User: How does a minibinder cover an oily patch of aromatic and aliphatic side chains while satisfying the charges around it? That is the problem at this site on a bacterial restriction endonuclease subunit S.

Target: MAIFGAGSTWYGSDEKKDYFFEKGIYEIGWDYPDAKDLYDAFSLLKAGDIIYLKSSSPGSRDIRVKGVGIVTTSFLHSLFLGSNPSKLDIESEEITVRMQVKWIIKNDFYISIPMSEGKMTNVRAATFYEESLPYVQKEIIDKLFP

Starting binder: RRRRRERLISLLEGFLEDGGDFDKLLERINAVEDERDREFFLKVYDLAKTAFDNAAKRISEGSDGYEYLYKDAKELKEAFMEEVRAFIERLRRQ

Here is the predicted structure of the unmutated complex.
Amino acid sequence: MAIFGAGSTWYGSDEKKDYFFEKGIYEIGWDYPDAKDLYDAFSLLKAGDIIYLKSSSPGSRDIRVKGVGIVTTSFLHSLFLGSNPSKLDIESEEITVRMQVKWIIKNDFYISIPMSEGKMTNVRAATFYEESLPYVQKEIIDKLFP
Amino acid sequence: RRRRRERLISLLEGFLEDGGDFDKLLERINAVEDERDREFFLKVYDLAKTAFDNAAKRISEGSDGYEYLYKDAKELKEAFMEEVRAFIERLRRQ
């Protein structure tokens, strides 16, 4: 089980969280060819991993969490899944992957990382990343299992 | 469009017949004469192979419970080939 942080605001202004919650999915807002580094991280997802939707500024200790879910299929399965398929459009040459997610928390909460956790990096400015800070991992887990 | 779809199906069927041999699939993609089709198929190949290699690495490292899903790379390959088979059927319905 790994924990991932994910953005849900596309093109700087288009909030997709309610769409994700309704469809039981998560999808990066970039085609694969335009975001290979994001898809490298995204391809690590497997069934049982936790994903949290977030908003945060680069270097900020404050994280707005918009929702928390559990991934129900692997990336490999989701690449070719038929019932809610990833988009592989041979005419437009778009390649996107849509992960299946059971969203458990669908409301906002905030995580404030204390100064005792040291200097913050810019990792949480990325659209999609693996969460490696134990403090944030614990906060997410405590919300899922109060 | 339709010709591109048929080429992709043929490549993936060959991949299944070869037992999921990524090296042979790459060779066949590189032999595609149409440059635009070849470039697109290379992108599909790159994503699929990257995803497979990442999963195989996690199985070999015994990390994150991947070994509960697949006992080894052979079982992973078989599962991946079933997903490819399903994808071929979806392409045919388009």

Advisor: The starting binder lays its third and fourth helices across target F75, L76, L79 and F80, while its arginines pair with target E91 and E93. Every structure and change in binding described here is predicted, not measured.

User: Is this binder improved by R90K?

Advisor: It appears not; predicted binding hardly changes. In helix 4, the arginine only grazes target L81 and G82, and lysine likewise skims target F80 and P85. The starting design remains the current lead.

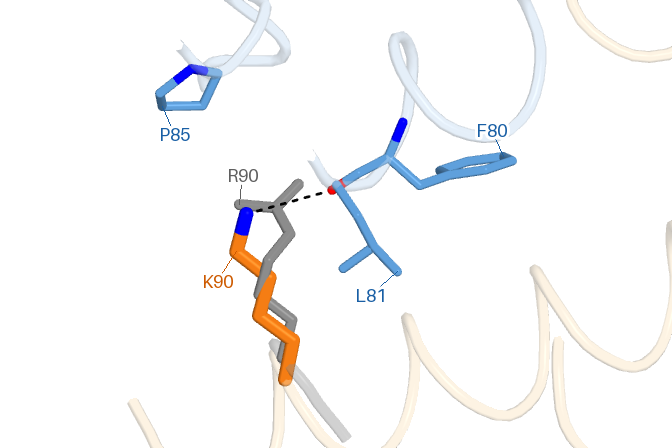
R90K near target F80, L81 and P85, with the old side chain overlaid in gray, the new one orange and target residues blue. Dashes in these pictures mark polar contacts in a single prediction; a bond that most other predictions lack is treated as absent in the text.

User: Would R5K/L47V strengthen its grip?

Advisor: No, modelled binding stays roughly where it was. Lysine in helix 1 rests on target I90 as arginine does, and valine in helix 3 keeps leucine's contacts with target Y32, F75 and L79. Neither mutation is kept.

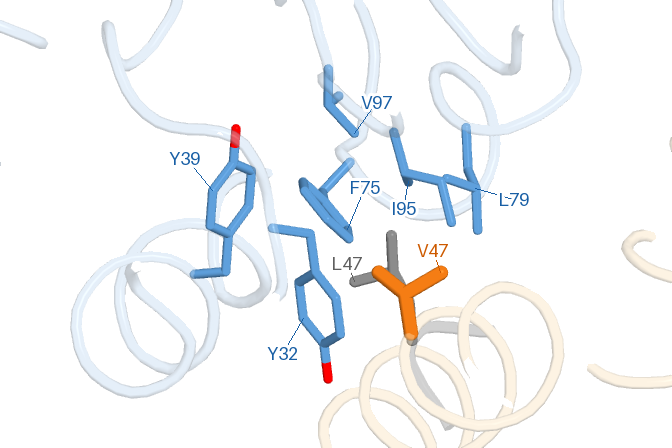
L47V among target Y32, F75 and L79.

User: Could V44I/F87A boost affinity?

Advisor: No, it is predicted to stay level. Position 44 in helix 3 shifts from target L88 to I95, while alanine in helix 4 keeps target F80 but loses L88. A new hydrogen bond from binder K43 to the target E93 backbone may compensate.

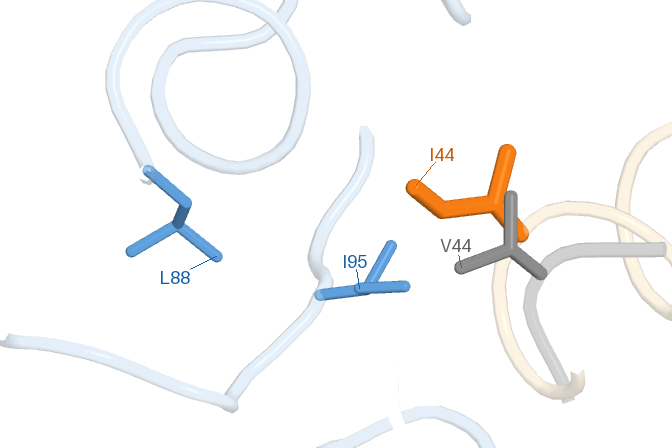
V44I beside target L88 and I95.

User: Does K43N/F80L show enhanced affinity over the current lead?

Advisor: Yes, greatly enhanced in the prediction, and it becomes the current lead. Asparagine in helix 3 adds target Y32 to the existing P33 contact, and leucine in helix 4 still meets target L76 and F80. Binder V44 also gains target I95, and binder T50 reaches target D40. Removing a positive charge near target K36 may help, but this trial cannot separate the mutations.

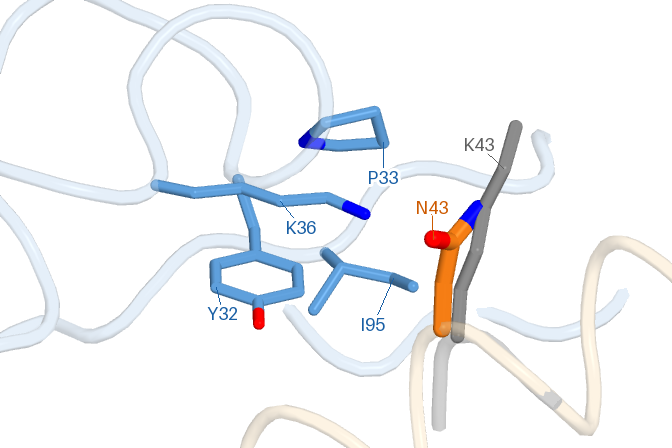
K43N near target Y32, P33 and K36.

User: Does binding survive V44A intact?

Advisor: No, it is predicted to weaken. Valine sits against target L88 and I95, which alanine scarcely reaches, so this hydrophobic spot probably needs more than a methyl group.

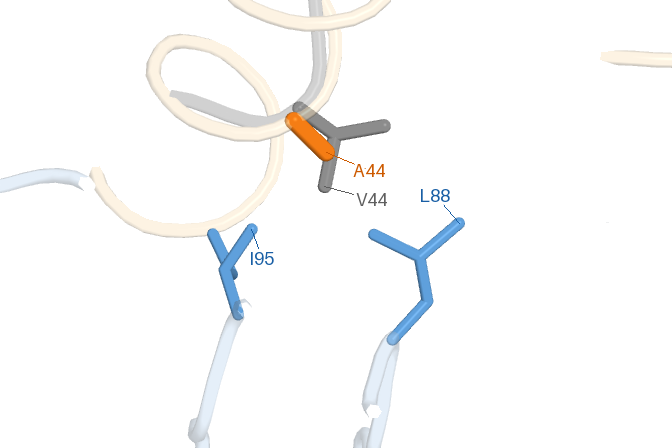
V44A beside target L88 and I95.

User: Is the binder improved by L47S?

Advisor: It appears not; computed binding worsens. Leucine nestles among target Y32, Y39, F75 and L79, whereas serine keeps only Y32. A small polar group likely leaves this largely aromatic pocket underfilled.

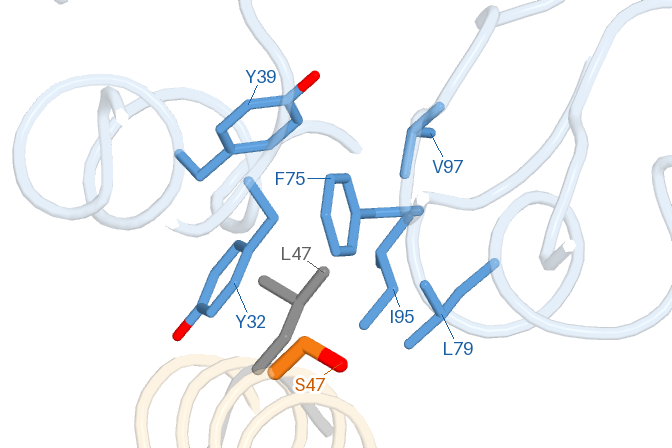
L47S among target Y32, Y39, F75 and L79.

User: Would R4K tighten the grip?

Advisor: No, predicted binding is about the same. In helix 1, lysine reproduces arginine's salt bridge to target E93 and its hydrogen bond to the target I90 backbone, so either cation seems to serve.

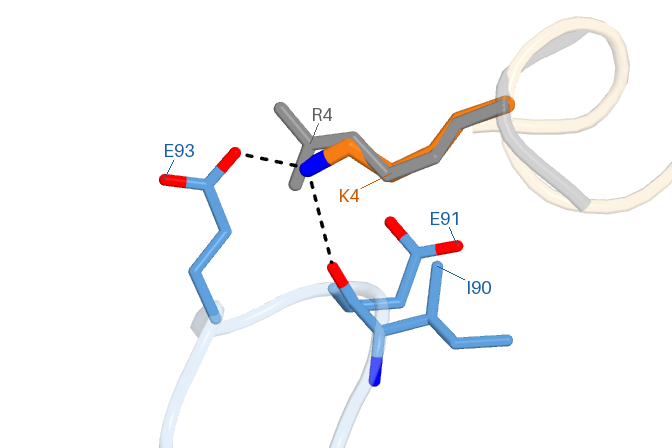
R4K near target I90, E91 and E93.

User: Could D64Y boost binding?

Advisor: No, it is expected to stay level. This loop residue trades backbone hydrogen bonds with target M1 and K46 for packing against K46. It also sheds a negative charge near target E130, and the effects may cancel.

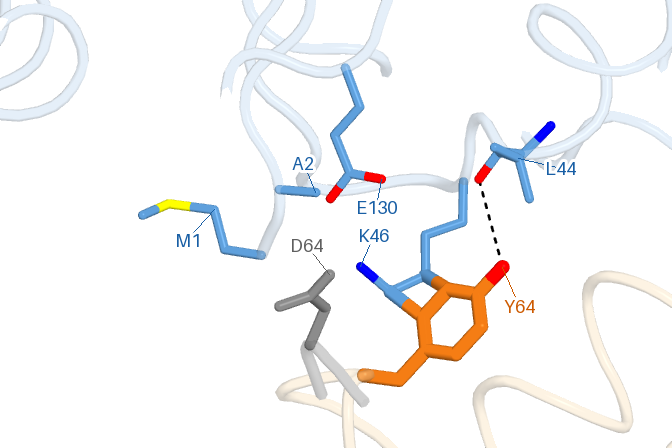
D64Y near target M1, K46 and E130.

User: Does the L69E variant show higher affinity?

Advisor: No, computed affinity is comparable. The loop leucine lies against target K46, while glutamate finds no lasting partner. Binder R58 switches its salt bridge from target E130 to D49 and picks up target K46, perhaps offsetting the loss.

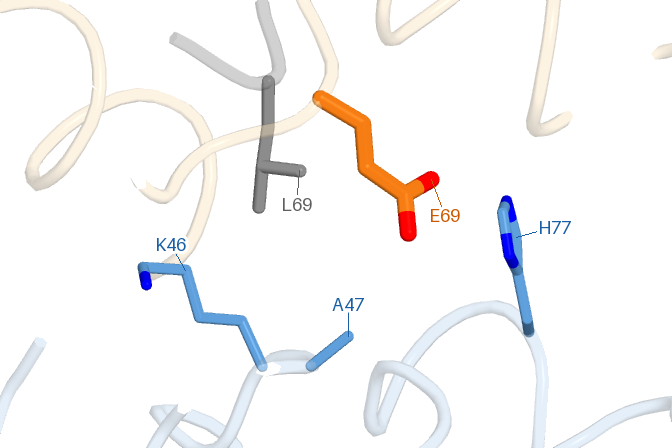
L69E with target K46, A47 and H77.

User: Does binding hold up under L47K?

Advisor: No, it is predicted to weaken sharply. No reliable bound arrangement emerges, so lysine's contacts are unknown. Burying a charge in leucine's hydrophobic pocket is the likely cost.

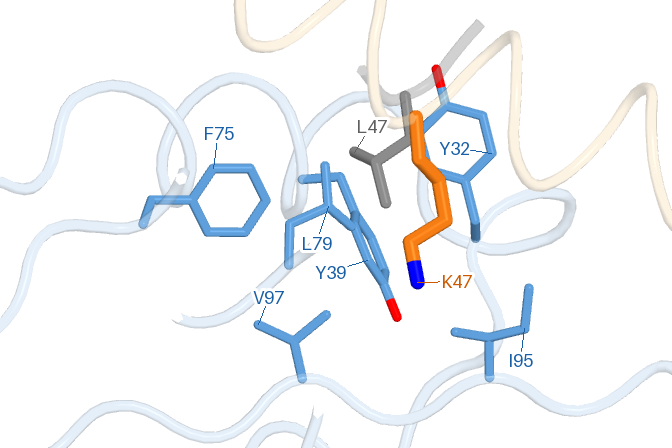
L47K with target Y32, Y39, F75 and L79.

User: Is L47Y an improvement?

Advisor: It appears not; modelled binding worsens. Tyrosine keeps target Y32, Y39 and F75 and reaches I95 and V97, but loses L79. Binder N43, T50 and L80 also lose packing, suggesting that the bulky ring disturbs the surrounding fit.

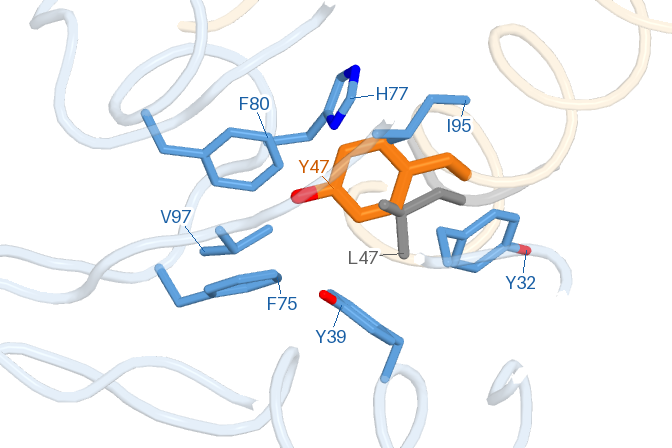
L47Y among target Y32, Y39, F75, I95 and V97.

User: Would N54L/Y66Q strengthen the grip?

Advisor: No, the predicted grip weakens. In helix 3, leucine still touches target L44 but cannot make asparagine's hydrogen bonds to target D40 and S43. In the loop, glutamine gives up tyrosine's packing on target K46 and its hydrogen bond to the target L44 backbone. Either loss could be responsible.

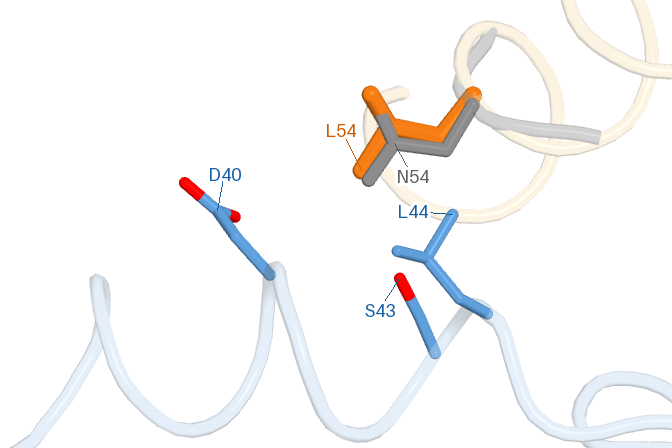
N54L beside target D40, S43 and L44.

User: Could L47S/L69F raise affinity?

Advisor: No, computed affinity falls steeply. Serine again retains only target Y32, and phenylalanine loses the loop's contact with target K46. The drop exceeds that of L47S alone, which the contacts do not explain, since L69E loses the same contact harmlessly.

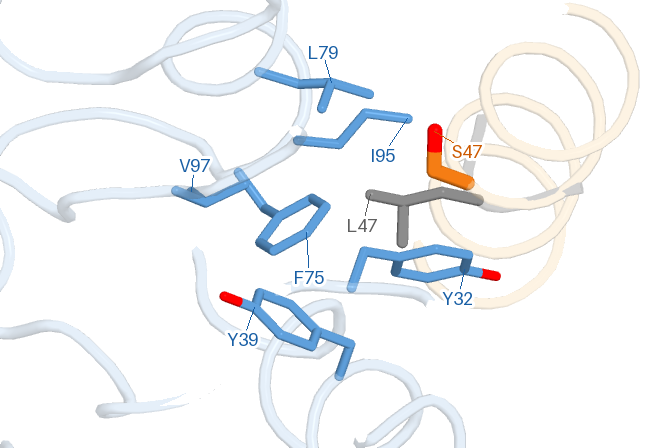
L47S, from the paired mutation, among target Y32, Y39, F75 and L79.

User: Does E82R show enhanced affinity over the current lead?

Advisor: Yes, predicted affinity is enhanced, and E82R joins K43N/F80L in the current lead. Neither side chain at this helix 4 position steadily touches the target, and binder D46 even loses its salt bridge to target K36. The contacts do not explain the gain, though altered overall charge might contribute.

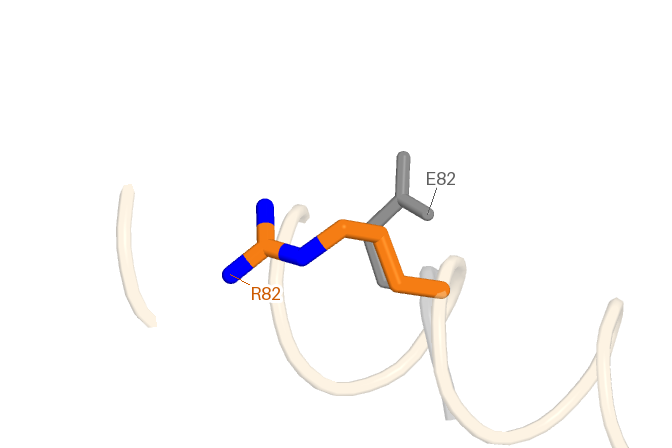
E82R, with no target residue close enough to draw.

User: Does binding survive A51P/L80R intact?

Advisor: No, it weakens greatly in the prediction. Alanine in helix 3 fits against target F75 and L76; proline exchanges L76 for target S43 and may distort the helix. Arginine loses leucine's packing on target F80 and only brushes L76, plausibly because its charge suits that oily surface poorly. Their separate effects are unknown.

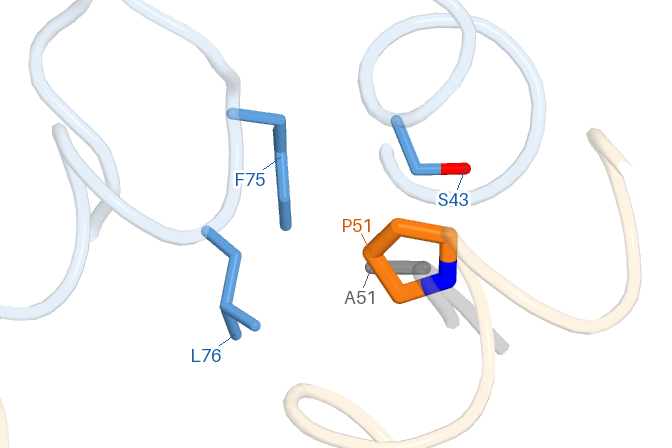
A51P beside target S43, F75 and L76.

User: Is the binder improved by D46E/E83Y?

Advisor: It appears so; predicted binding improves, and both mutations enter the current lead. The longer glutamate in helix 3 keeps touching target Y32, adds a hydrogen bond to it and restores the salt bridge to target K36. In helix 4, tyrosine gives up a hydrogen bond to target H77 and contact with F80, but spreads across target L76, H77 and L81. Better reach, broader hydrophobic cover or both may account for the gain.

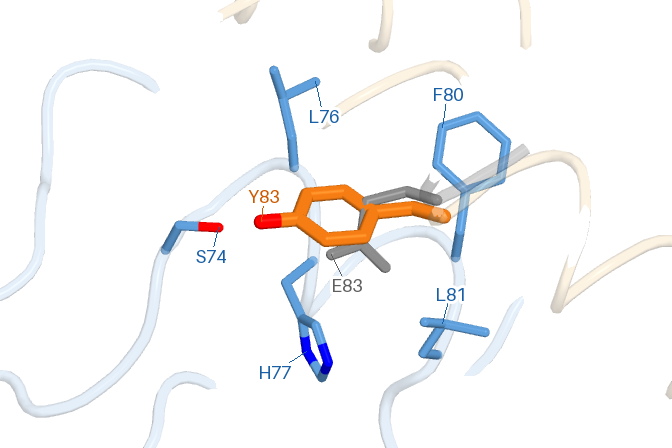
E83Y near target L76, H77, F80 and L81.

User: Would L8K/A51H strengthen its hold?

Advisor: No, the modelled hold is far weaker. Position 8 in helix 1 only skims target I90 before and after. Histidine keeps target F75 and L76 and hydrogen bonds to the target S43 backbone, yet binder R4 and R36 lose packing on target E93. Histidine may crowd the interface, or lysine may unsettle the binder's fold; the trial isolates neither.

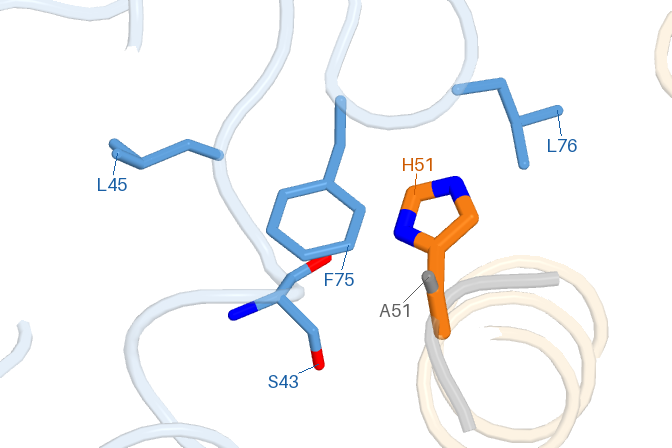
A51H beside target S43, F75 and L76.

User: Which design comes out best overall?

Advisor: The one carrying K43N/D46E/F80L/E82R/E83Y, which is predicted to bind far better than the start.

Final binder: RRRRRERLISLLEGFLEDGGDFDKLLERINAVEDERDREFFLNVYELAKTAFDNAAKRISEGSDGYEYLYKDAKELKEALMRYVRAFIERLRRQ

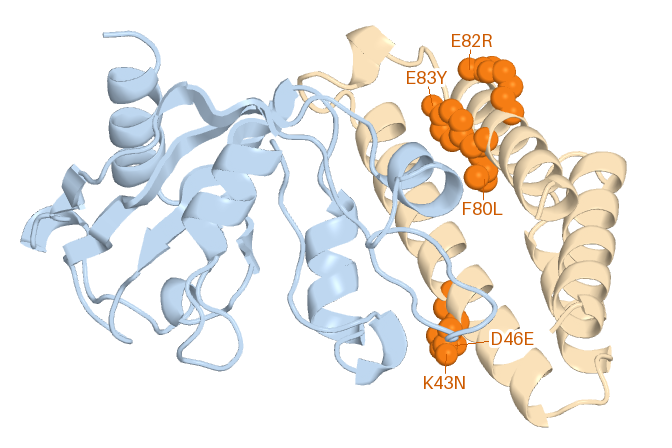
The final complex, with the target pale blue, the binder pale orange and side chains that differ from the start as orange spheres.

User: What does this target want from a binder?

Advisor: The predictions favor a closely fitted hydrophobic centre. Binder position 47 suits leucine or valine in the pocket by target Y32, F75 and L79, and position 44 suits a branched aliphatic side chain near target I95. The best design keeps a small alanine at 51, while binder L80, Y83, V84 and F87 cover the patch around target L76, F80 and L81.

Around that centre, they favor matched polar groups: a cation at binder position 4 for target E93, binder N43 and E46 for target Y32 and K36, and binder N54 for target D40 and S43. Arginine is also favored at binder position 82, without direct contact.

They argue against serine, lysine or tyrosine at binder position 47 and alanine at 44. With less certainty, because the mutations come in pairs, they also discourage proline or bulk at 51, arginine at 80, and stripping the hydrogen bonds from 54 and 66.